Q: The target is a DUF4351 domain-containing protein from Cyanophyceae.

Target sequence: MRESVIYQDIRESGKAQGREEGRREEAVSLILRLLNRRLGEISSTLSQQIQELSLEQLETLGEALLDFTSLTDLTTWLSEIET

Starting antibody Fv, heavy chain (HC) and light chain (LC), each numbered sequentially: VH: QVQLQQSGAELVKPGASVKLSCKASGYTFTSYDMYWVKQRPGQGLEWIGEIKPWNDKTNFNEKFKSKATLTVDKSSSTAYMQLSSLTSEDSAVYYCTRDDEDGYWGQGTLVTVSA VL: DIQMTQSPASLSVSVGETVTITCRASENIAGLVAWYQQKQGKSPQLLVYAKGRLADGVPSRFSGSGSGTQYSLKINSLQSEDFGSYYCQHLVILPLTFGGGTKLEIK

Predicted structure:
């Protein structure tokens, strides 16, 4: 008597949530490394702001980052998503 | 209650070195960056650099990279800054502060470099 | 490096007046600016976090505002305890440079 339908539903939901959070955490790590390499060492405060982005926003940032040539490109991008 | 207690004033000769301390209490020392700031008499604030206590990684304002060495002692929750090859330009108050915009500053340590 | 140009360098004002101090960043800093108060002989004290949030215990007569490269600290109805020096600091990329400061003196 290992699992009930309710236990299976909780377990499956927890696995899906864990996979999504894992993908978001990997995206954050990659984005921060790319930003540091491309723009220089960012502050703790800016890093925290990046860490609060959704997976969709992080993926969009990763694509935009390919075209960044300056810090202004990043700060403009961040300002635009806040509106 | 977060506190950053800095070491006492220093009177030193040109060419010498000095090691300043900043003892932290009231929080998990290894969870926050430690920053150092310089203020010459009657002047503004200059950001010197940072140290991450969990891995000893440092980052410096290039102006201070050859002047300052940052270290930590995790067992005593204390950050240190050593200033080398002192000149009169190094006479200042030096502050430690926890992370950026965190609001916790040490009381400052006056360093006076005098022949 | 990002430069912060703070103005005015000094002000002489009376209790009860309204004061505005400005900082211009050399690049867009996306609201990532902090403001500090320093009384003579004391360490700096945080007044305003990034995005204009007041630090704990700071009176509501203080406010931070701005966007892009232009930022301001406003002090409404100045009190005698507000005299001292004020600094902005950007919080984007290392080094985290400060503005040159504003000395606020009693008239």
């Amino acid at each position: 008597m290992r699992e009930s339908v309710i236990y299976q539903d909780i377990r499956e939901s927890g696995k899906a949530q864990g996979r999504e959070e894992g993908r978001r955490e990997e995206a954050v790590s990659l984005i921060l490394r790319l930003l540091n390499r491309r723009l220089g060492e960012i502050s703790s405060t800016l890093s925290q702001q990046i860490q609060e982005l959704s997976l969709e926003q992080l993926e969009t940032l990763g694509e935009a980052l390919l075209d960044f040539t300056s810090l202004t490109d990043l700060t403009t991008w961040l300002s635009e998503i806040e509106t | 209650q977060v506190q950053l207690q800095q070491s006492g004033a220093e009177l030193v000769k040109p060419g010498a070195s000095v090691k300043l301390s900043c003892k932290a209490s009231g929080y998990t020392f290894t969870s926050y960056d430690m920053y150092w700031v310089k203020q010459r008499p009657g002047q503004g604030l200059e950001w010197i650099g940072e140290i991450k206590p969990w891995n000893d990684k440092t980052n410096f304002n290039e102006k201070f990279k050859s002047k300052a060495t940052l270290t930590v002692d995790k067992s005593s929750s204390t950050a240190y800054m050593q200033l080398s090859s002192l000149t009169s330009e190094d006479s200042a108050v030096y502050y430690c502060t926890r992370d950026d915009e965190d609001g916790y500053w040490g009381q400052g340590t006056l360093v006076t470099v005098s022949a | 490096d990002i430069q912060m140009t703070q103005s005015p360098a000094s002000l002489s004002v009376s209790v009860g007046e309204t004061v505005t101090i400005t900082c211009r960043a050399s690049e867009n800093i996306a609201g990532l600016v902090a403001w500090y108060q320093q009384k003579q002989g004391k360490s700096p004290q945080l007044l305003v976090y990034a995005k204009g949030r007041l630090a704990d215990g700071v009176p509501s007569r203080f406010s931070g505002s701005g966007s892009g490269t232009q930022y301001s600290l406003k002090i409404n109805s100045l009190q005698s305890e507000d005299f001292g020096s004020y600094y902005c600091q950007h919080l984007v990329i290392l080094p985290l440079t400060f503005g040159g400061g504003t000395k606020l003196e009693i008239k």

A: All structures and binding outcomes here come from computation, and none is a measurement.

Q: Evaluate LC Val92→Thr, in CDR-L3: better binder, worse binder, or equivalent?

A: A better binder, by prediction, and it becomes the running best. Like valine, threonine hydrogen-bonds through its backbone to target Ser43 and packs against target Leu71. The differences lie nearby: LC Glu27 gains hydrogen bonds to target Thr72 and LC Asn28 settles against that residue, while LC Ile93 leaves target Gly40. Adding a hydroxyl while keeping the branched shape may help position CDR-L1.

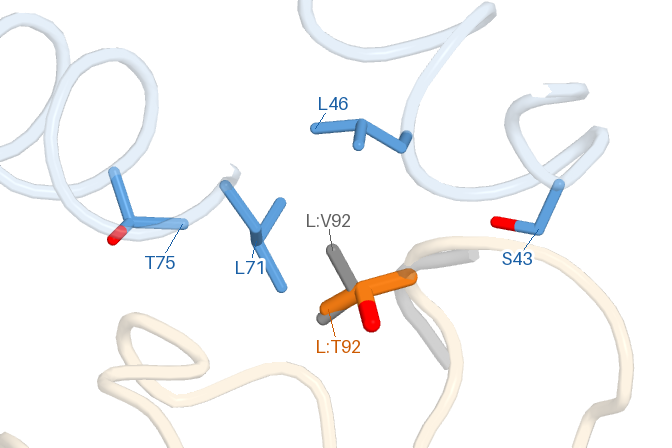
LC Val92→Thr beside target Ser43, Leu46, Leu71 and Thr75, with the old side chain gray, the new one orange and the target blue. Only one of the repeated predictions is pictured each time, with dashes for its possible hydrogen bonds; some don't hold up in repeat predictions, and the text doesn't count them.

Q: Is LC Ile29→Phe, in CDR-L1, tolerated without loss of affinity?

A: No, predicted affinity falls sharply. Isoleucine only grazes target Leu71 and Thr75. Phenylalanine rests against Leu71, but LC Ile2 loses its own contact there, so the ring may be crowding its neighbours.

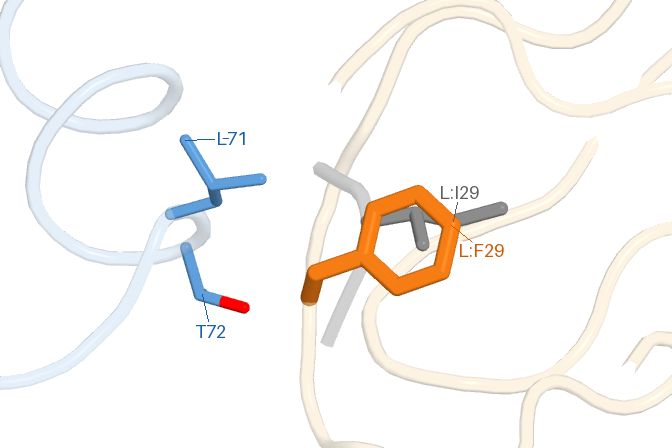
LC Ile29→Phe near target Leu71 and Thr72, with the old binder overlaid on the new pose.

Q: Would the LC Ala30→Gly variant be expected to bind less well than the running best?

A: No, better binding is expected, and this edit is carried forward too. In CDR-L1, alanine packs against target Thr75, whereas glycine hardly reaches it. A lost contact does not explain the gain; perhaps the loop benefits from extra room or backbone freedom.

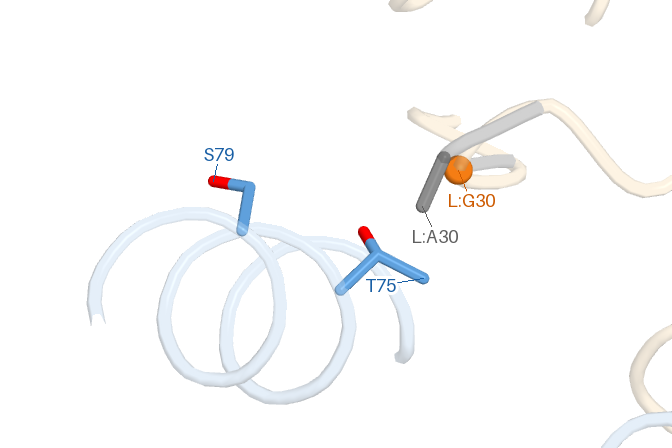
LC Ala30→Gly near target Thr75 and Ser79.

Q: Would LC Thr92→Ser hurt the binder's grip on the target?

A: Yes, it is predicted to weaken binding, so threonine stays. Serine keeps the contacts with target Ser43 and Leu71, but LC Ile2 leaves Leu71 and LC Glu27 loses a hydrogen bond to target Thr72. A hydroxyl apparently is not enough without threonine's methyl group.

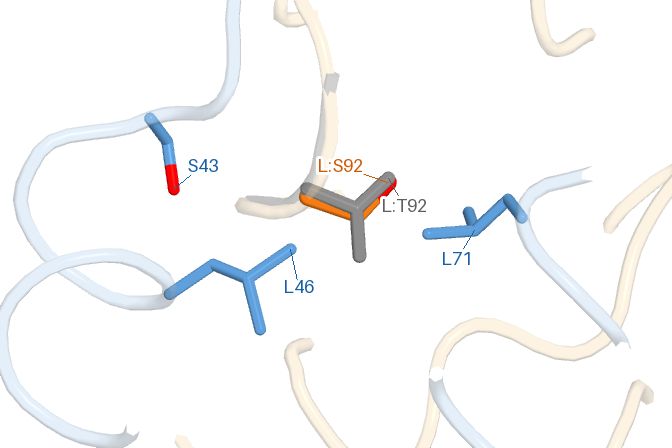
LC Thr92→Ser with target Ser43, Leu46 and Leu71.

Q: Predict the outcome of LC Leu96→Phe, in CDR-L3, on complex formation.

A: Complex formation is predicted to be strongly disfavoured. Leucine lies against target Ser43, the loop residue held by the CDR-L3 backbone. The variant yields no reliable binding arrangement, so its contacts are unknown, though a rigid ring may fit poorly there.

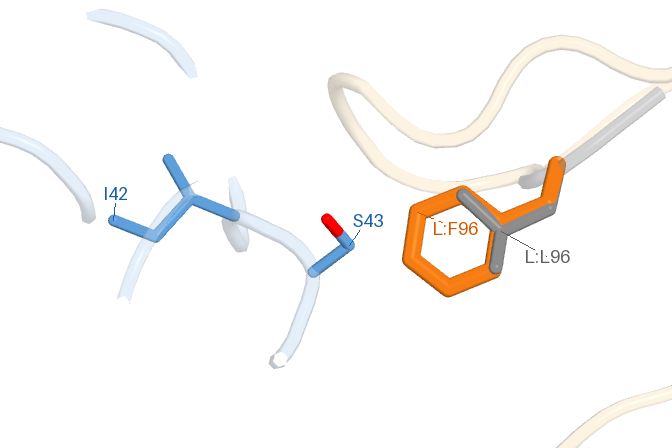
LC Leu96→Phe near target Ile42 and Ser43, with the variant overlaid on the earlier design's pose.

Q: Should I expect HC Trp54→Tyr, in CDR-H2, to leave binding intact, or change it?

A: Expect it to leave binding about intact. Neither ring makes lasting contact with the target, which probably explains the indifference. The running best keeps tryptophan.

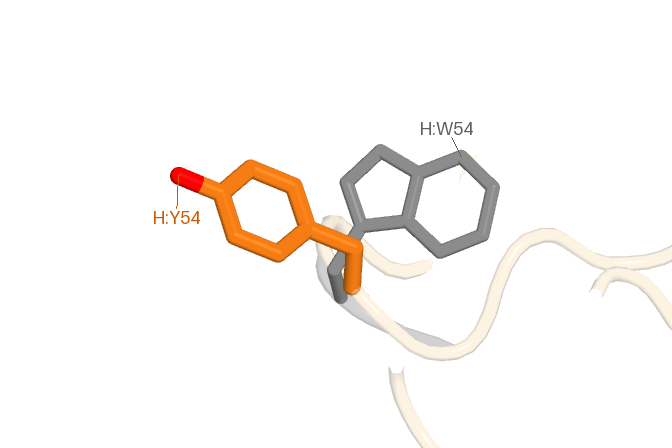
HC Trp54→Tyr, with no target residue close enough to draw.

Q: Evaluate LC Leu91→Val, in CDR-L3: better, worse, or equivalent?

A: Roughly equivalent in the model, and not adopted. Both residues pack against target Thr45 and hydrogen-bond to target Ser43 through the backbone, which a shorter side chain can still do. LC Tyr49 loses its hydrogen bond to Thr45, while HC Asp100 gains bonds to target Ser43, Ser44 and Thr45, possibly compensating.

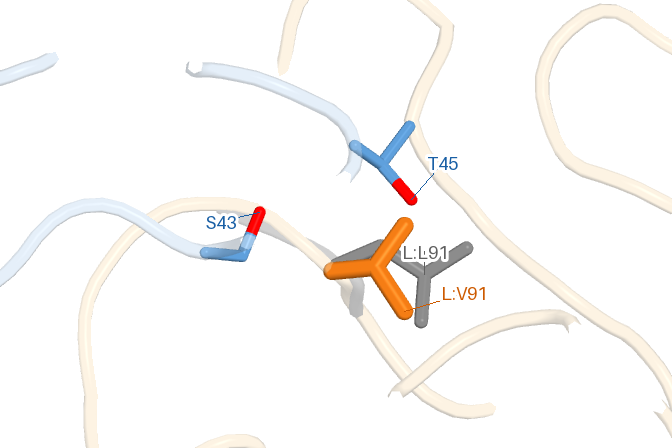
LC Leu91→Val with target Ser43 and Thr45.

Q: Is LC Leu32→Arg, in CDR-L1, tolerated without loss of affinity?

A: No, a large loss of affinity is predicted. Arginine retains leucine's contact with target Leu46 and adds a hydrogen bond to target Gln49. However, LC Glu27 and Asn28 lose hydrogen bonds to target Thr72 and Thr75, respectively. A charged group beside hydrophobic Leu46 may cost more than the new bond repays.

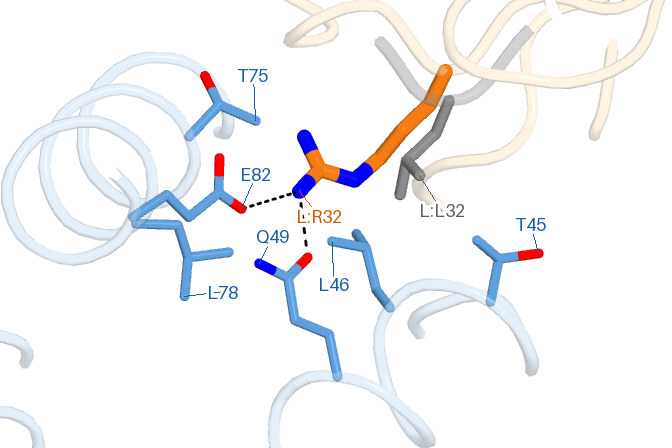
LC Leu32→Arg among target Thr45, Leu46, Gln49, Thr75, Leu78 and Glu82.

Q: Is the LC Leu32→Phe variant predicted to bind less well than the running best?

A: No, comparable binding is predicted, and leucine stays. The ring extends the contact from target Leu46 to Thr45 and Gln49. Against that, LC Ile2 leaves target Leu71, LC Ile93 leaves target Glu41, and LC Glu27 loses a hydrogen bond to target Thr72. The site seems to accept bulk if it is nonpolar.

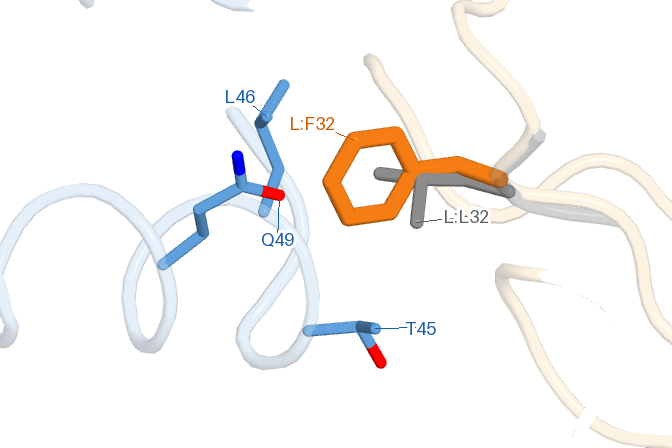
LC Leu32→Phe with target Thr45, Leu46 and Gln49.

Q: Would the reversion LC Thr92→Val hurt the binder's grip?

A: Yes, modelled binding weakens, so threonine remains. Position 92 keeps its contacts with target Ser43 and Leu71, but LC Glu27 loses a hydrogen bond to target Thr72 and LC Leu96 comes away from Ser43. With serine also worse, threonine's hydroxyl and branching both appear to matter.

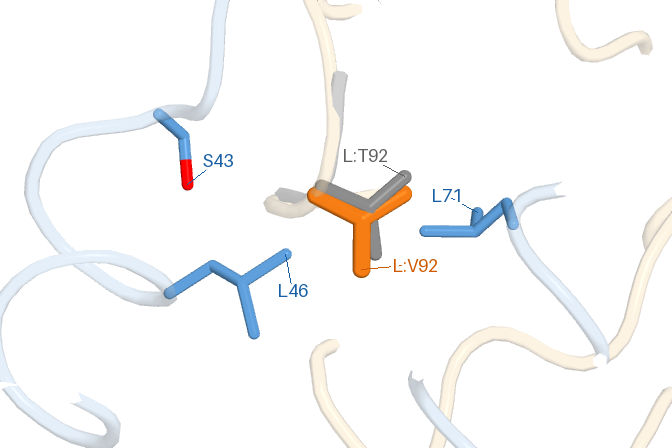
LC Thr92→Val with target Ser43, Leu46 and Leu71.

Q: Predict the outcome of LC Ala50→Ser, in CDR-L2, on complex formation.

A: It is predicted to leave complex formation essentially unaffected, and is not kept. Either small residue only brushes target Thr45. HC Asp100 and Glu101 gain hydrogen bonds to Thr45 as LC Tyr49 and Leu91 lose touch with it, and LC Glu27 gains contact with target Leu71. These exchanges seem to balance.

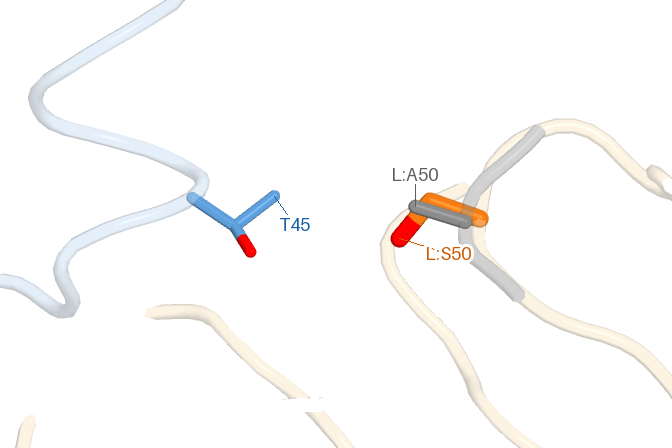
LC Ala50→Ser beside target Thr45.

Q: Should I expect HC Asp99→Leu, in CDR-H3, to leave binding intact, or change it?

A: Expect binding to stay much the same. Aspartate hydrogen-bonds to target Ser44, while leucine has no persistent target contact. HC Asp33 bonds to Ser44 instead, which may cover the loss. The running best is unchanged.

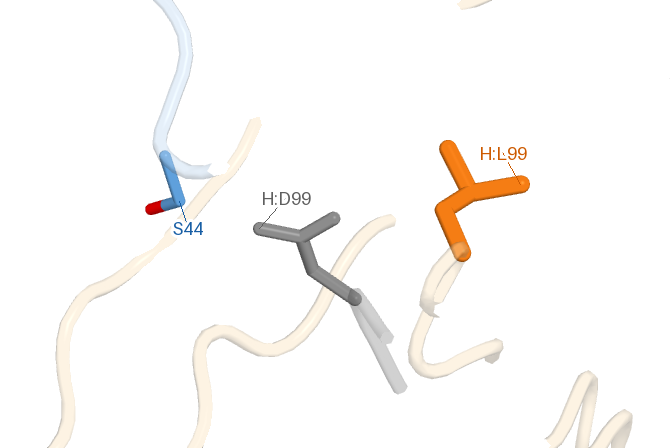
HC Asp99→Leu beside target Ser44.

Q: Evaluate LC Gly30→Phe: better, worse, or equivalent?

A: A far worse binder, by prediction. Glycine sits at the edge of contact with target Thr75, and with phenylalanine the model cannot place the binder with confidence. Since even alanine trails glycine, there is probably little room against this target helix.

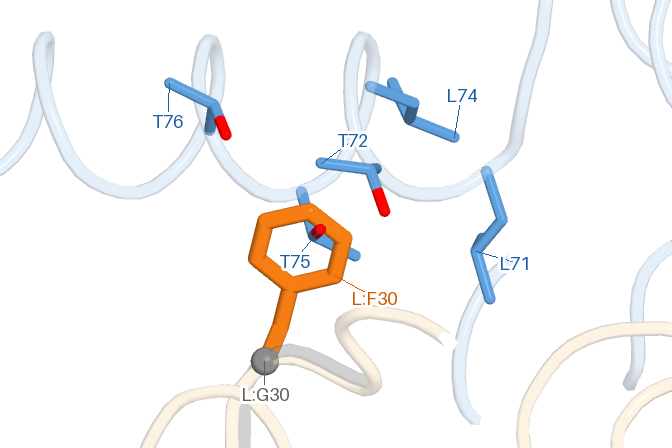
LC Gly30→Phe near target Leu71, Thr72, Leu74, Thr75 and Thr76, with the variant overlaid on the earlier design's pose.

Q: Is LC Leu32→Glu tolerated without loss of affinity?

A: No, predicted affinity drops steeply. Leucine covers target Leu46, while the glutamate variant has no dependable pose from which to read contacts. With arginine also poor and phenylalanine tolerated, the likely problem is charge of either sign at a hydrophobic contact.

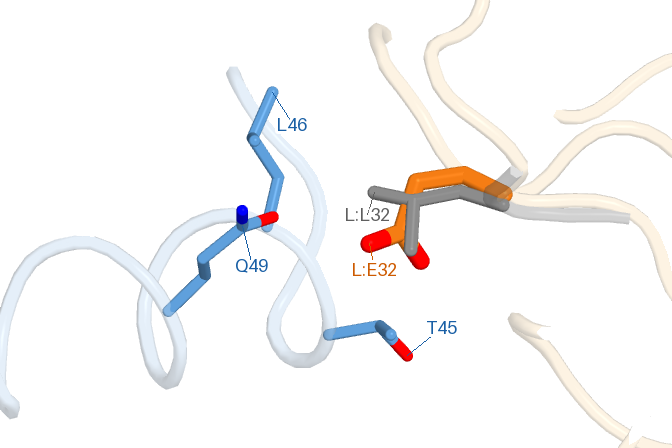
LC Leu32→Glu near target Thr45, Leu46 and Gln49, with the variant overlaid on the earlier design's pose.

Q: Would the LC Leu96→His variant be expected to bind less well than the running best?

A: Yes, much weaker binding is predicted. Leucine's fit against target Ser43 gives way to an uncertain complex. Polar histidine and nonpolar phenylalanine both fare badly, suggesting that a flat ring is the difficulty.

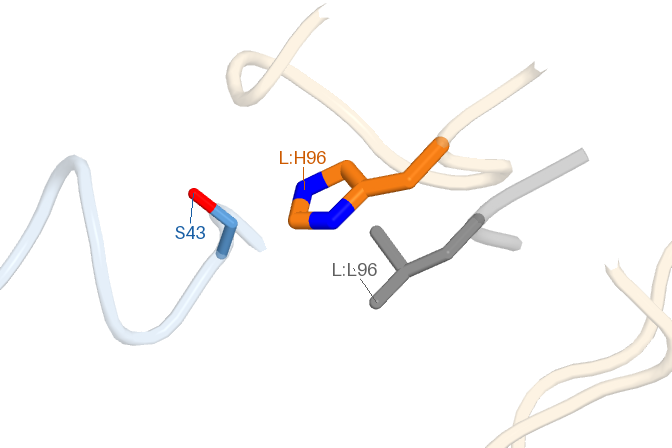
LC Leu96→His beside target Ser43.

Q: Which design is best overall?

A: The one carrying LC Val92→Thr and LC Ala30→Gly. It is predicted to bind far better than the starting design, with a confidently modelled interface.

Its sequence: VH: QVQLQQSGAELVKPGASVKLSCKASGYTFTSYDMYWVKQRPGQGLEWIGEIKPWNDKTNFNEKFKSKATLTVDKSSSTAYMQLSSLTSEDSAVYYCTRDDEDGYWGQGTLVTVSA VL: DIQMTQSPASLSVSVGETVTITCRASENIGGLVAWYQQKQGKSPQLLVYAKGRLADGVPSRFSGSGSGTQYSLKINSLQSEDFGSYYCQHLTILPLTFGGGTKLEIK

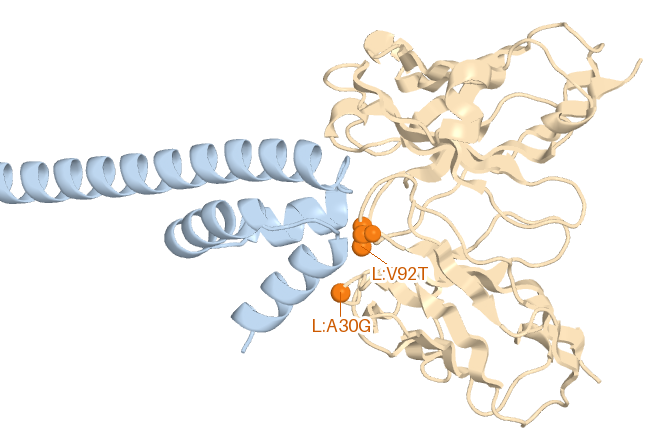
The whole final complex, with the target pale blue, the binder pale orange and the side chains that differ from the start as orange spheres.

Q: What does this target want from a binder?

A: The predictions favour an interface carried mainly by the light chain. The backbones of LC Leu91, Thr92 and Leu94 hydrogen-bond to the target loop at Glu41 and Ser43. LC Ile2, Thr92 and Ile93 gather around target Leu71, while LC Glu27 and Asn28 bond to the helix bearing Thr72 and Thr75. LC Lys51 and HC Lys57 form salt bridges with target Glu82 and Glu41, respectively, though no step tests these.

Among the side chains tried, the model prefers threonine at LC 92, glycine at LC 30, isoleucine at LC 29, leucine at LC 96 and a nonpolar residue, leucine or phenylalanine, at LC 32. It is indifferent to the edits at LC 50, LC 91, HC 54 and HC 99. It favours avoiding aromatic rings at LC 29, 30 and 96, and charge at LC 32, even when the new side chain adds a contact.